# Fitting a minibinder to a Nocardia type VII secretion target

The site on this Nocardia type VII secretion target is a long, mostly helical surface where nonpolar side chains lie among acidic and polar ones. The chemical problem for a binder is to shield the greasy patches from water without stranding a charge or hydrogen-bonding group in the process. All structures and outcomes here are computed, not measured.

Target sequence: MAEELKVEPDDLDAFAGTVQELGKDAEAAKSYANKWLDISSGEARIYAHVKGIADQVKKNLDANYGKLALLADSAATELVATAEMYRTTDSGTARQLDMTYVDGQK

Starting binder: SPEERAAAEARLARLGEKLLDLARFIREQKDEFFLFPDEERVKSQLSNAVKSLSGTPLGKNPSFQRFVELVREILQ

Predicted structure:
């Protein structure tokens, strides 16, 4: 009988929300890493040569978490746009797209 | 309708590429420093996305199939 292999726009929106949270986590990780690598602890005993290394690591973490946030935002944007496409596309077009998986041996 | 279908297929292909780009970067970070503070939530939602999206037209998209493989590695 019917294989219910259809795109559910709500599922795409839910995943977009998860991906947006991932981007927020990346921004939080940047802030956390900056706090840890901004060596202003009450023990200024962290030796000066270590501070130079910490500054380099901080720059690398900023770049990496920035890239993650950008990728997350890009993916979330496409997920939302795809959800909207399925909400606004006529049923014939949506059915044609889903038909590629009607035989979905799964 | 043919133009609408072609645009929809292009959008799905772009989605597959963006998912792959994201998963590839997450996979790289898993081996270096850490995933994110809420790693279990991220893993759970990636697993749910694979289950939900594999039965859609994306399931045949090569970039999406690679995304699925990377999610499996991330979930280890």
């Amino acid at each position: 009988m019917a294989e219910e292999l259809k795109v559910e726009p709500d599922d795409l929106d839910a995943f977009a929300g998860t991906v947006q949270e991932l981007g927020k986590d990346a921004e939080a990780a940047k802030s956390y890493a900056n706090k840890w690598l901004d060596i202003s602890s009450g023990e200024a005993r962290i030796y000066a040569h270590v501070k130079g290394i910490a500054d380099q690591v901080k720059k690398n973490l900023d770049a990496n978490y920035g890239k993650l946030a950008l990728l997350a935002d890009s993916a979330a944007t496409e997920l939302v746009a795809t959800a909207e496409m399925y909400r606004t596309t006529d049923s014939g077009t949506a059915r044609q797209l889903d038909m590629t998986y009607v035989d979905g041996q799964k | 309708s043919p133009e609408e279908r072609a645009a929809a297929e292009a959008r799905l292909a772009r989605l597959g590429e963006k998912l792959l780009d994201l998963a590839r970067f997450i996979r790289e970070q898993k081996d270096e420093f850490f995933l994110f503070p809420d790693e279990e939530r991220v893993k759970s939602q990636l697993s749910n996305a694979v289950k939900s999206l594999s039965g859609t037209p994306l399931g045949k998209n090569p970039s999406f199939q690679r995304f699925v493989e990377l999610v499996r590695e991330i979930l280890q």

The binder has 76 residues in three helices. Each design edits the parent sequence, the highest-ranked one so far, and is compared with it.

## 1. L15H + P57K

Binder L15, in helix 1, rests against target E78, L79 and T82. P57, in the loop after helix 2, touches target V7, L97, D98 and Y101. Our model suggests that L15H + P57K severely hinders recognition of the target. The variant cannot be placed reliably, so its contacts are unknown. Both edits put polar groups against partly nonpolar surfaces, and either could be responsible. The parent sequence stays.

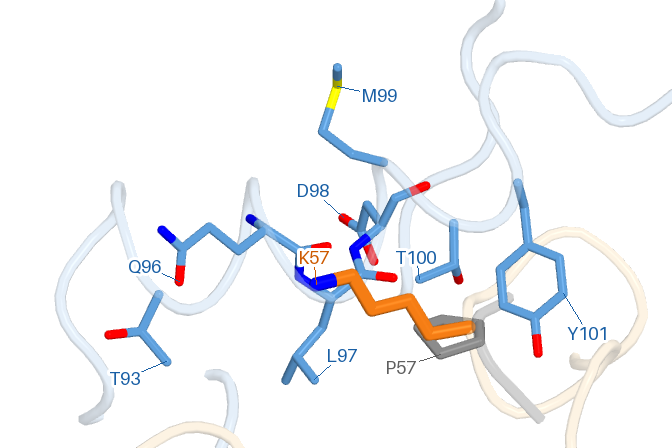
P57K, with the variant laid onto the earlier pose near target L97, D98 and Y101; old side chains are gray, new ones orange and target residues blue. Here and below, any dashes link polar atoms that lie close in one sampled model; a bond that most other predictions lack is treated as absent in the text.

## 2. A8L + N61R

Binder A8, in helix 1, touches target M85 and L97, while loop residue N61 has no lasting partner. The A8L + N61R variant's predicted engagement with the target intensifies. L8 keeps alanine's contacts and adds target Y86 and A94, and R61 lies against target Y101. Leucine plausibly fills a hydrophobic hollow while arginine covers an aromatic ring, though their contributions cannot be separated. Both edits enter the parent sequence.

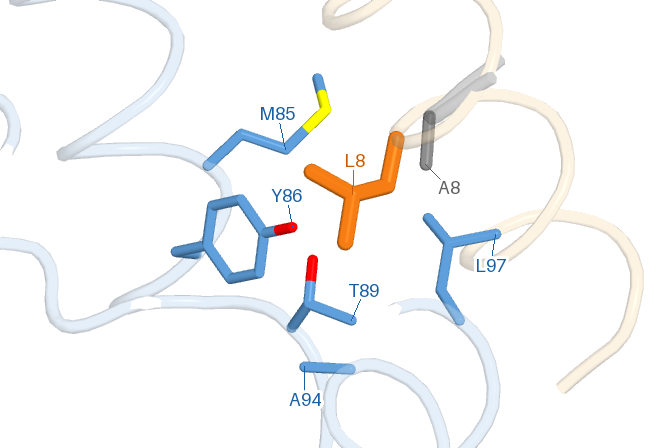
A8L beside target M85, Y86, A94 and L97.

## 3. Q45T

Binder Q45, in helix 2, only grazes target T18, E21, L22 and D25. The predicted affinity conferred by Q45T roughly equals that of the parent sequence. T45 settles against target T18 and L22, but trading loose polar contacts for a small packed surface seems to bring no net benefit. Q45 stays.

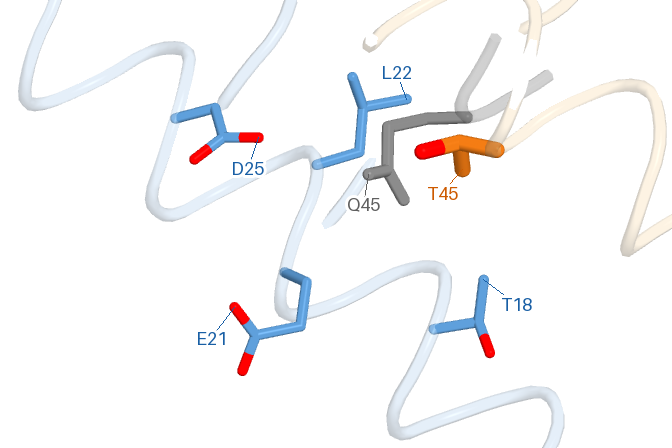
Q45T beside target T18, E21, L22 and D25.

## 4. R5A + L12V

In binder helix 1, R5 touches target L97 and hydrogen-bonds to target T100, while L12 meets target Y86. After R5A + L12V, the predicted affinity for the target is much higher. A5 only brushes target T93 and L97, and V12 still meets Y86. Binder E9 gains target Y101 and binder K60 gains target V102. Smaller side chains may let this end of the helix seat better, but neither edit is tested alone. Both are carried forward.

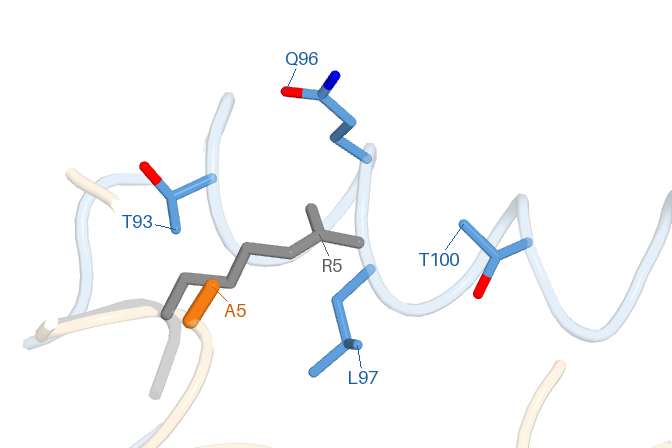
R5A near target T93, L97 and T100.

## 5. S52Y

Binder S52, in helix 2, has only a faint contact with target D11. Our model suggests that S52Y has little effect on recognition of the target. The tyrosine spreads over target D11, L12 and F15, and the contacts do not explain why this added surface earns nothing. S52 stays.

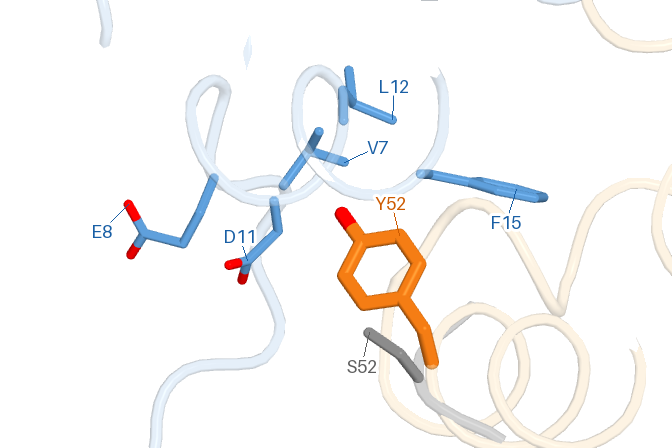
S52Y beside target D11, L12 and F15.

## 6. L53V + P57A

Binder L53, in helix 2, skims target F15, and P57 now lies against target L5, K6, V7, D98 and V102. The L53V + P57A variant's predicted engagement with the target remains about steady. V53 meets F15, while A57 keeps D98 and forms a backbone-to-backbone hydrogen bond with target L5. These gains may offset the lost proline packing. Neither edit is kept.

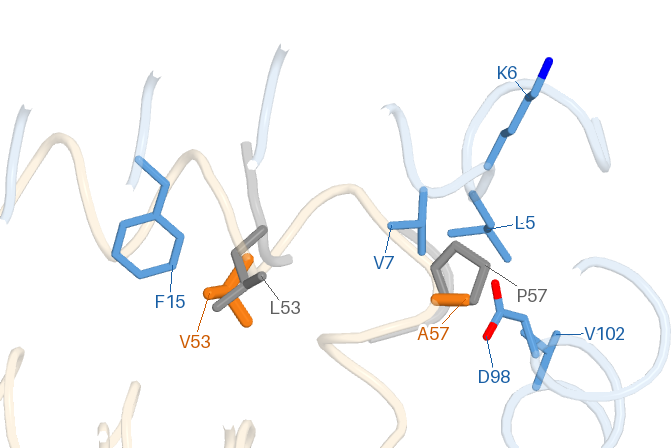
L53V + P57A with target L5, K6, V7, F15, D98 and V102.

## 7. N48E + S52Y

In binder helix 2, N48 has no consistent partner and S52 grazes target D11. The predicted affinity conferred by N48E + S52Y about matches that of the parent sequence. E48 also finds no partner, and this time Y52 lies only against D11. Both positions appear peripheral, and the parent sequence is unchanged.

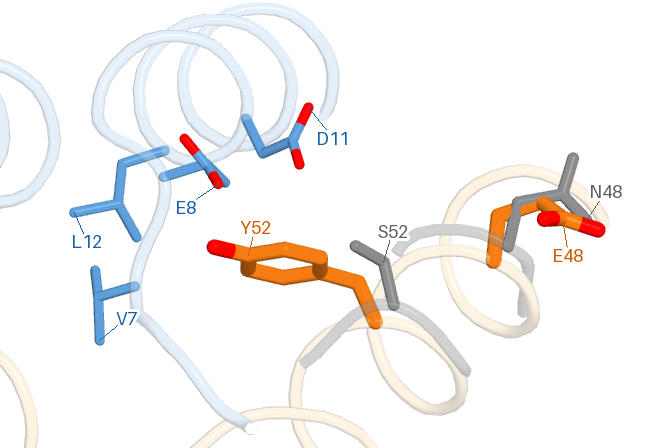
N48E + S52Y near target V7, E8, D11 and L12.

## 8. L15I + L22I

Binder L15 contacts target E78, L79 and T82. Further along helix 1, binder L22 nests against target L22, L71 and A72. After L15I + L22I, the predicted affinity for the target is much lower. I15 keeps the same partners, but I22 retains only L71, and binder R41 loses its salt bridge with target E21. Isoleucine branches closer to the backbone than leucine, which may spoil the fit at either position. Both leucines stay.

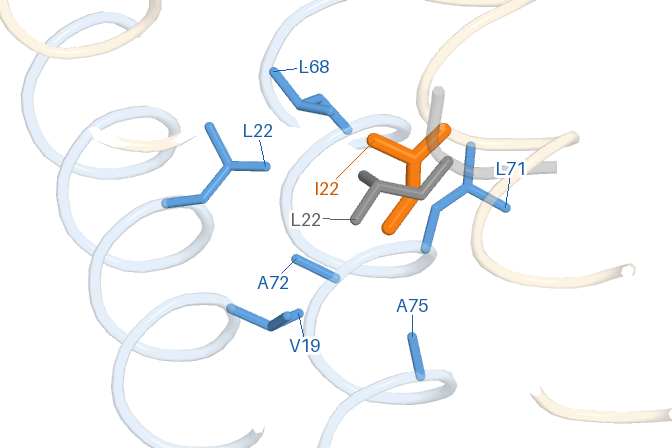
L22I among target L22, L71 and A72.

## 9. A7K + L53G

Binder A7, in helix 1, lightly touches target M85, as binder L53 does target F15. Our model suggests that A7K + L53G strongly hinders recognition of the target. Both new residues still graze the same partners, but the binder shifts and the salt bridge from its R41 to target E21 disappears. Glycine may loosen helix 2, or lysine may sit poorly beside methionine; the pair cannot tell us which. Both edits are dropped.

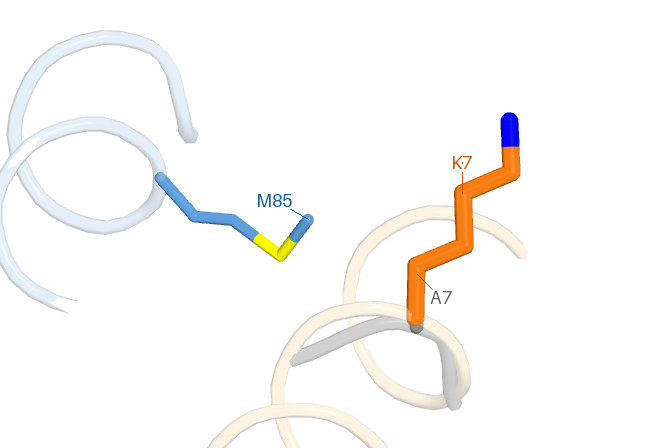
A7K beside target M85.

## 10. R11S + P37H

Binder R11, in helix 1, forms a salt bridge with target E78 and lies along target A81, T82 and M85. P37, in the loop after helix 1, touches target D25 and A29. The R11S + P37H variant's predicted engagement with the target changes little. S11 gives up the salt bridge but hydrogen-bonds to T82, and H37 reaches target D25, A26 and Y65. Binder E32 also gains target L61 and N64. A loss at one site could mask a gain at the other. The parent sequence stands.

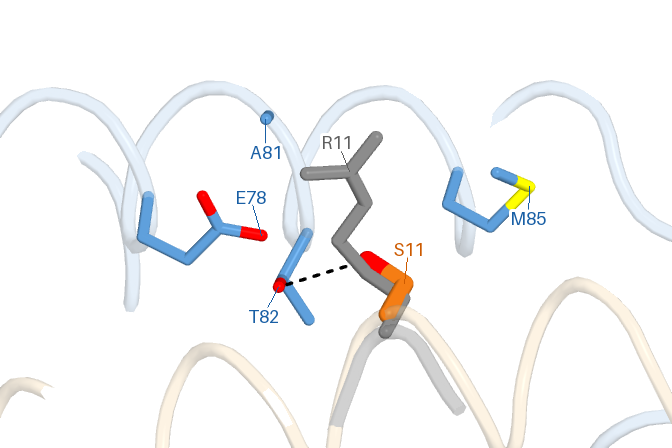
R11S beside target E78, A81, T82 and M85.

## 11. L22G

Binder L22 occupies the nonpolar patch formed by target L22, L71 and A72. The predicted affinity conferred by L22G falls far behind that of the parent sequence. G22 is left with a glancing contact to L71, and distant contacts vanish too, including binder E4 with target T89. Glycine probably leaves a cavity and weakens the helix. This single edit shows that the position matters, and leucine stays.

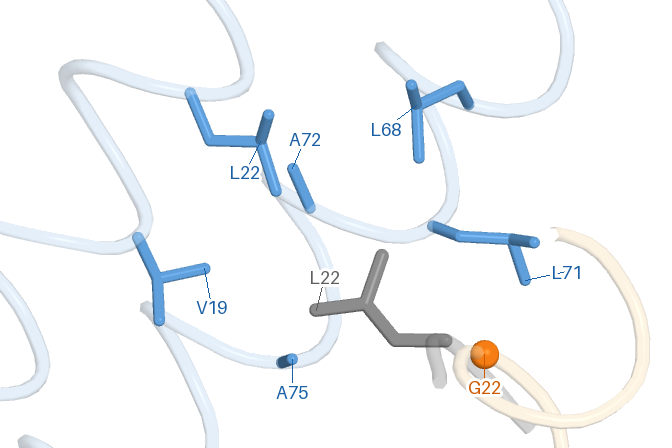
L22G among target L22, L71 and A72.

## 12. L15I + F67Y

Binder L15 sits against target E78, L79 and T82, and F67, in helix 3, touches target F15. After L15I + F67Y, the predicted affinity for the target is far lower. I15 again keeps its partners, whereas Y67 has no stable contact with the target. The added hydroxyl may be unwelcome in a nonpolar spot. L15I is also suspect, since it appears in design 8, but it is never isolated. Neither edit is kept.

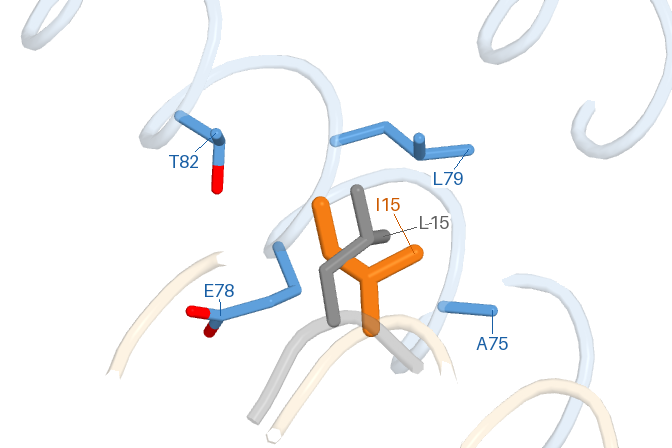
L15I beside target E78, L79 and T82.

## 13. A13E

Binder A13, in helix 1, makes no regular contact with the target. Our model suggests that A13E leaves recognition of the target essentially unaffected. E13 just reaches target Y101, and binder R61 gains a salt bridge with target D98. The glutamate probably stays mostly in water, where its charge costs little. A13 stays.

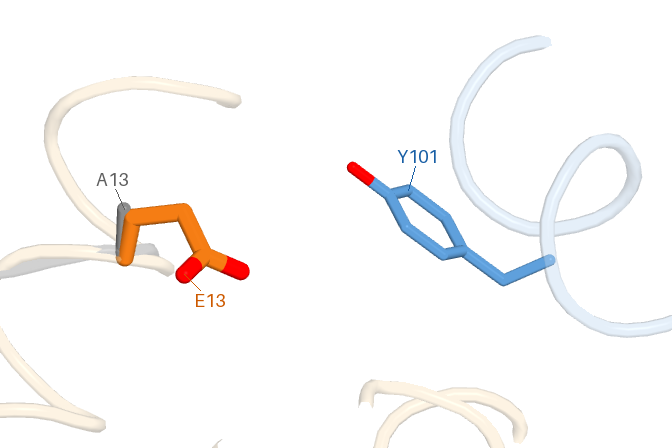
A13E near target Y101.

## 14. R14K + F25L

In binder helix 1, R14 forms a salt bridge with target E78, and F25 covers target N64, K67, L68 and L71. The R14K + F25L variant's predicted engagement with the target holds roughly steady. K14 preserves the salt bridge, and L25 loses only N64. Retaining the charge and the hydrophobic cover seems sufficient. The parent sequence is unchanged.

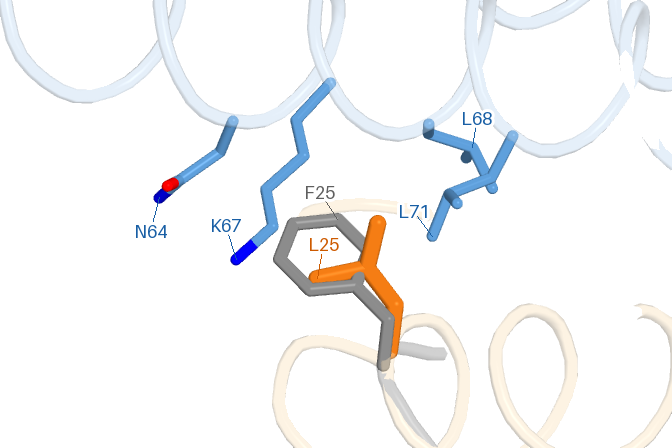
F25L beside target N64, K67, L68 and L71.

## 15. L19F

Binder L19, in helix 1, touches target F15. The predicted affinity conferred by L19F trails that of the parent sequence. F19 reaches further, adding target V19, A75 and L79, but binder F67 loses target F15 and binder E9 loses target Y101. The ring may crowd an already filled space and displace its neighbours. L19 stays.

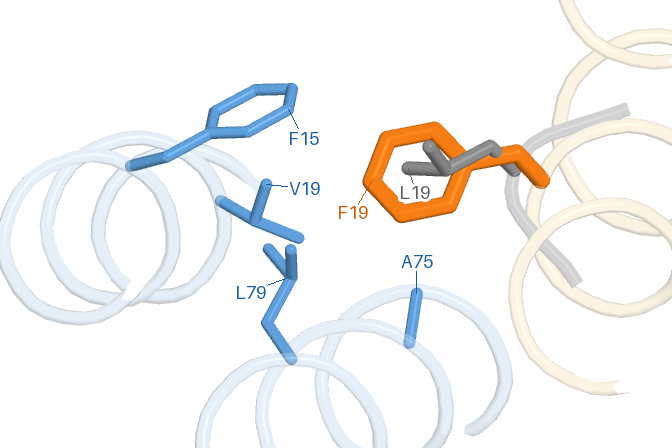
L19F among target F15, V19, A75 and L79.

## 16. R14T

Binder R14 lies against target E78 and pairs with its charge. After R14T, the predicted affinity for the target is about the same. T14 still touches E78, and binder K18 picks up a salt bridge with it. With other basic residues nearby, the charge at position 14 appears dispensable. The edit is not carried forward.

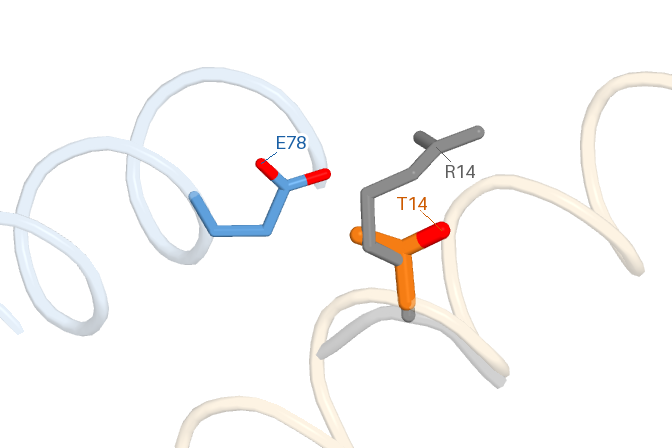
R14T beside target E78.

## 17. P37M

Binder loop residue P37 touches target D25 and A29. Our model suggests that P37M enhances recognition of the target. M37 contacts target D25, A26, Y65 and L68, and binder E32 gains target L61 and a hydrogen bond to target N64. Histidine brought similar contacts in design 10, alongside R11S, but did not reach L68. Methionine's flexible, nonpolar chain probably suits this deeper patch. The edit enters the parent sequence.

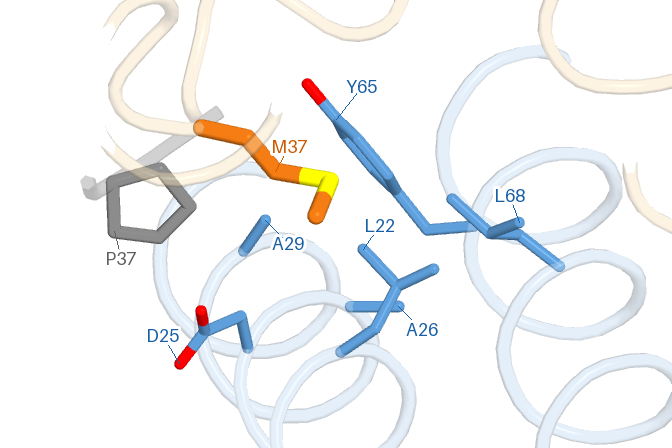
P37M, with the old binder laid onto the new pose, beside target D25, A26, A29, Y65 and L68.

## What the predictions favor

The best design overall is design 17, carrying R5A + A8L + L12V + P37M + N61R. Its modelled interface is confident, and it ranks far above the start.

Final binder: SPEEAAALEARVARLGEKLLDLARFIREQKDEFFLFMDEERVKSQLSNAVKSLSGTPLGKRPSFQRFVELVREILQ

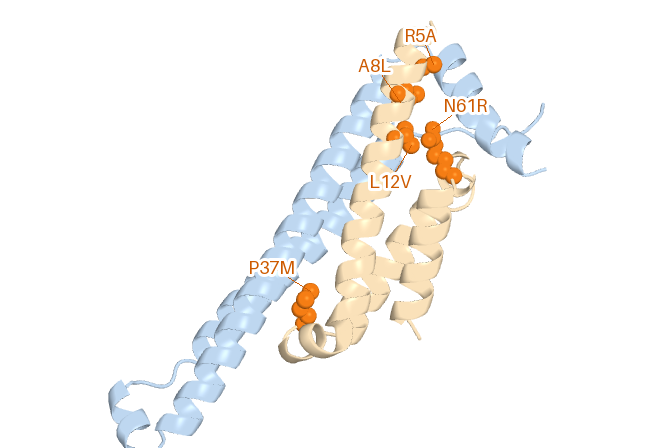
The final complex, with the target pale blue, the binder pale orange and side chains that differ from the start as orange spheres.

The predictions favor a well-fitted hydrophobic stripe along binder helix 1. Leucine at position 22, against target L22, L71 and A72, has the most direct support. Leucine is also preferred at 19, beside target F15, and is the safest choice at 15, beside target L79, although every replacement there came with a second edit. Position 25 accepts phenylalanine or leucine over target L68 and L71.

Near target M85, Y86 and L97, the favored arrangement is leucine at binder position 8 with small residues at 5 and 12. In the loops, methionine at 37 reaches target Y65 and L68, and arginine at 61 meets target Y101. Of these, only the methionine's benefit is isolated.

The polar edge is more forgiving. Basic binder residues at 11, 14 and 18 surround target E78, but the charge at 14 can go, and the substitutions tried at 13, 45, 48 and 52 make little predicted difference.

The predictions argue against glycine at binder position 22 and phenylalanine at 19. On evidence from paired edits, they also discourage isoleucine at 15 or 22, histidine at 15, lysine at 7 or 57, glycine at 53 and tyrosine at 67. This target appears to reward side chains that fit its hydrophobic patches closely, and added contact alone is not enough.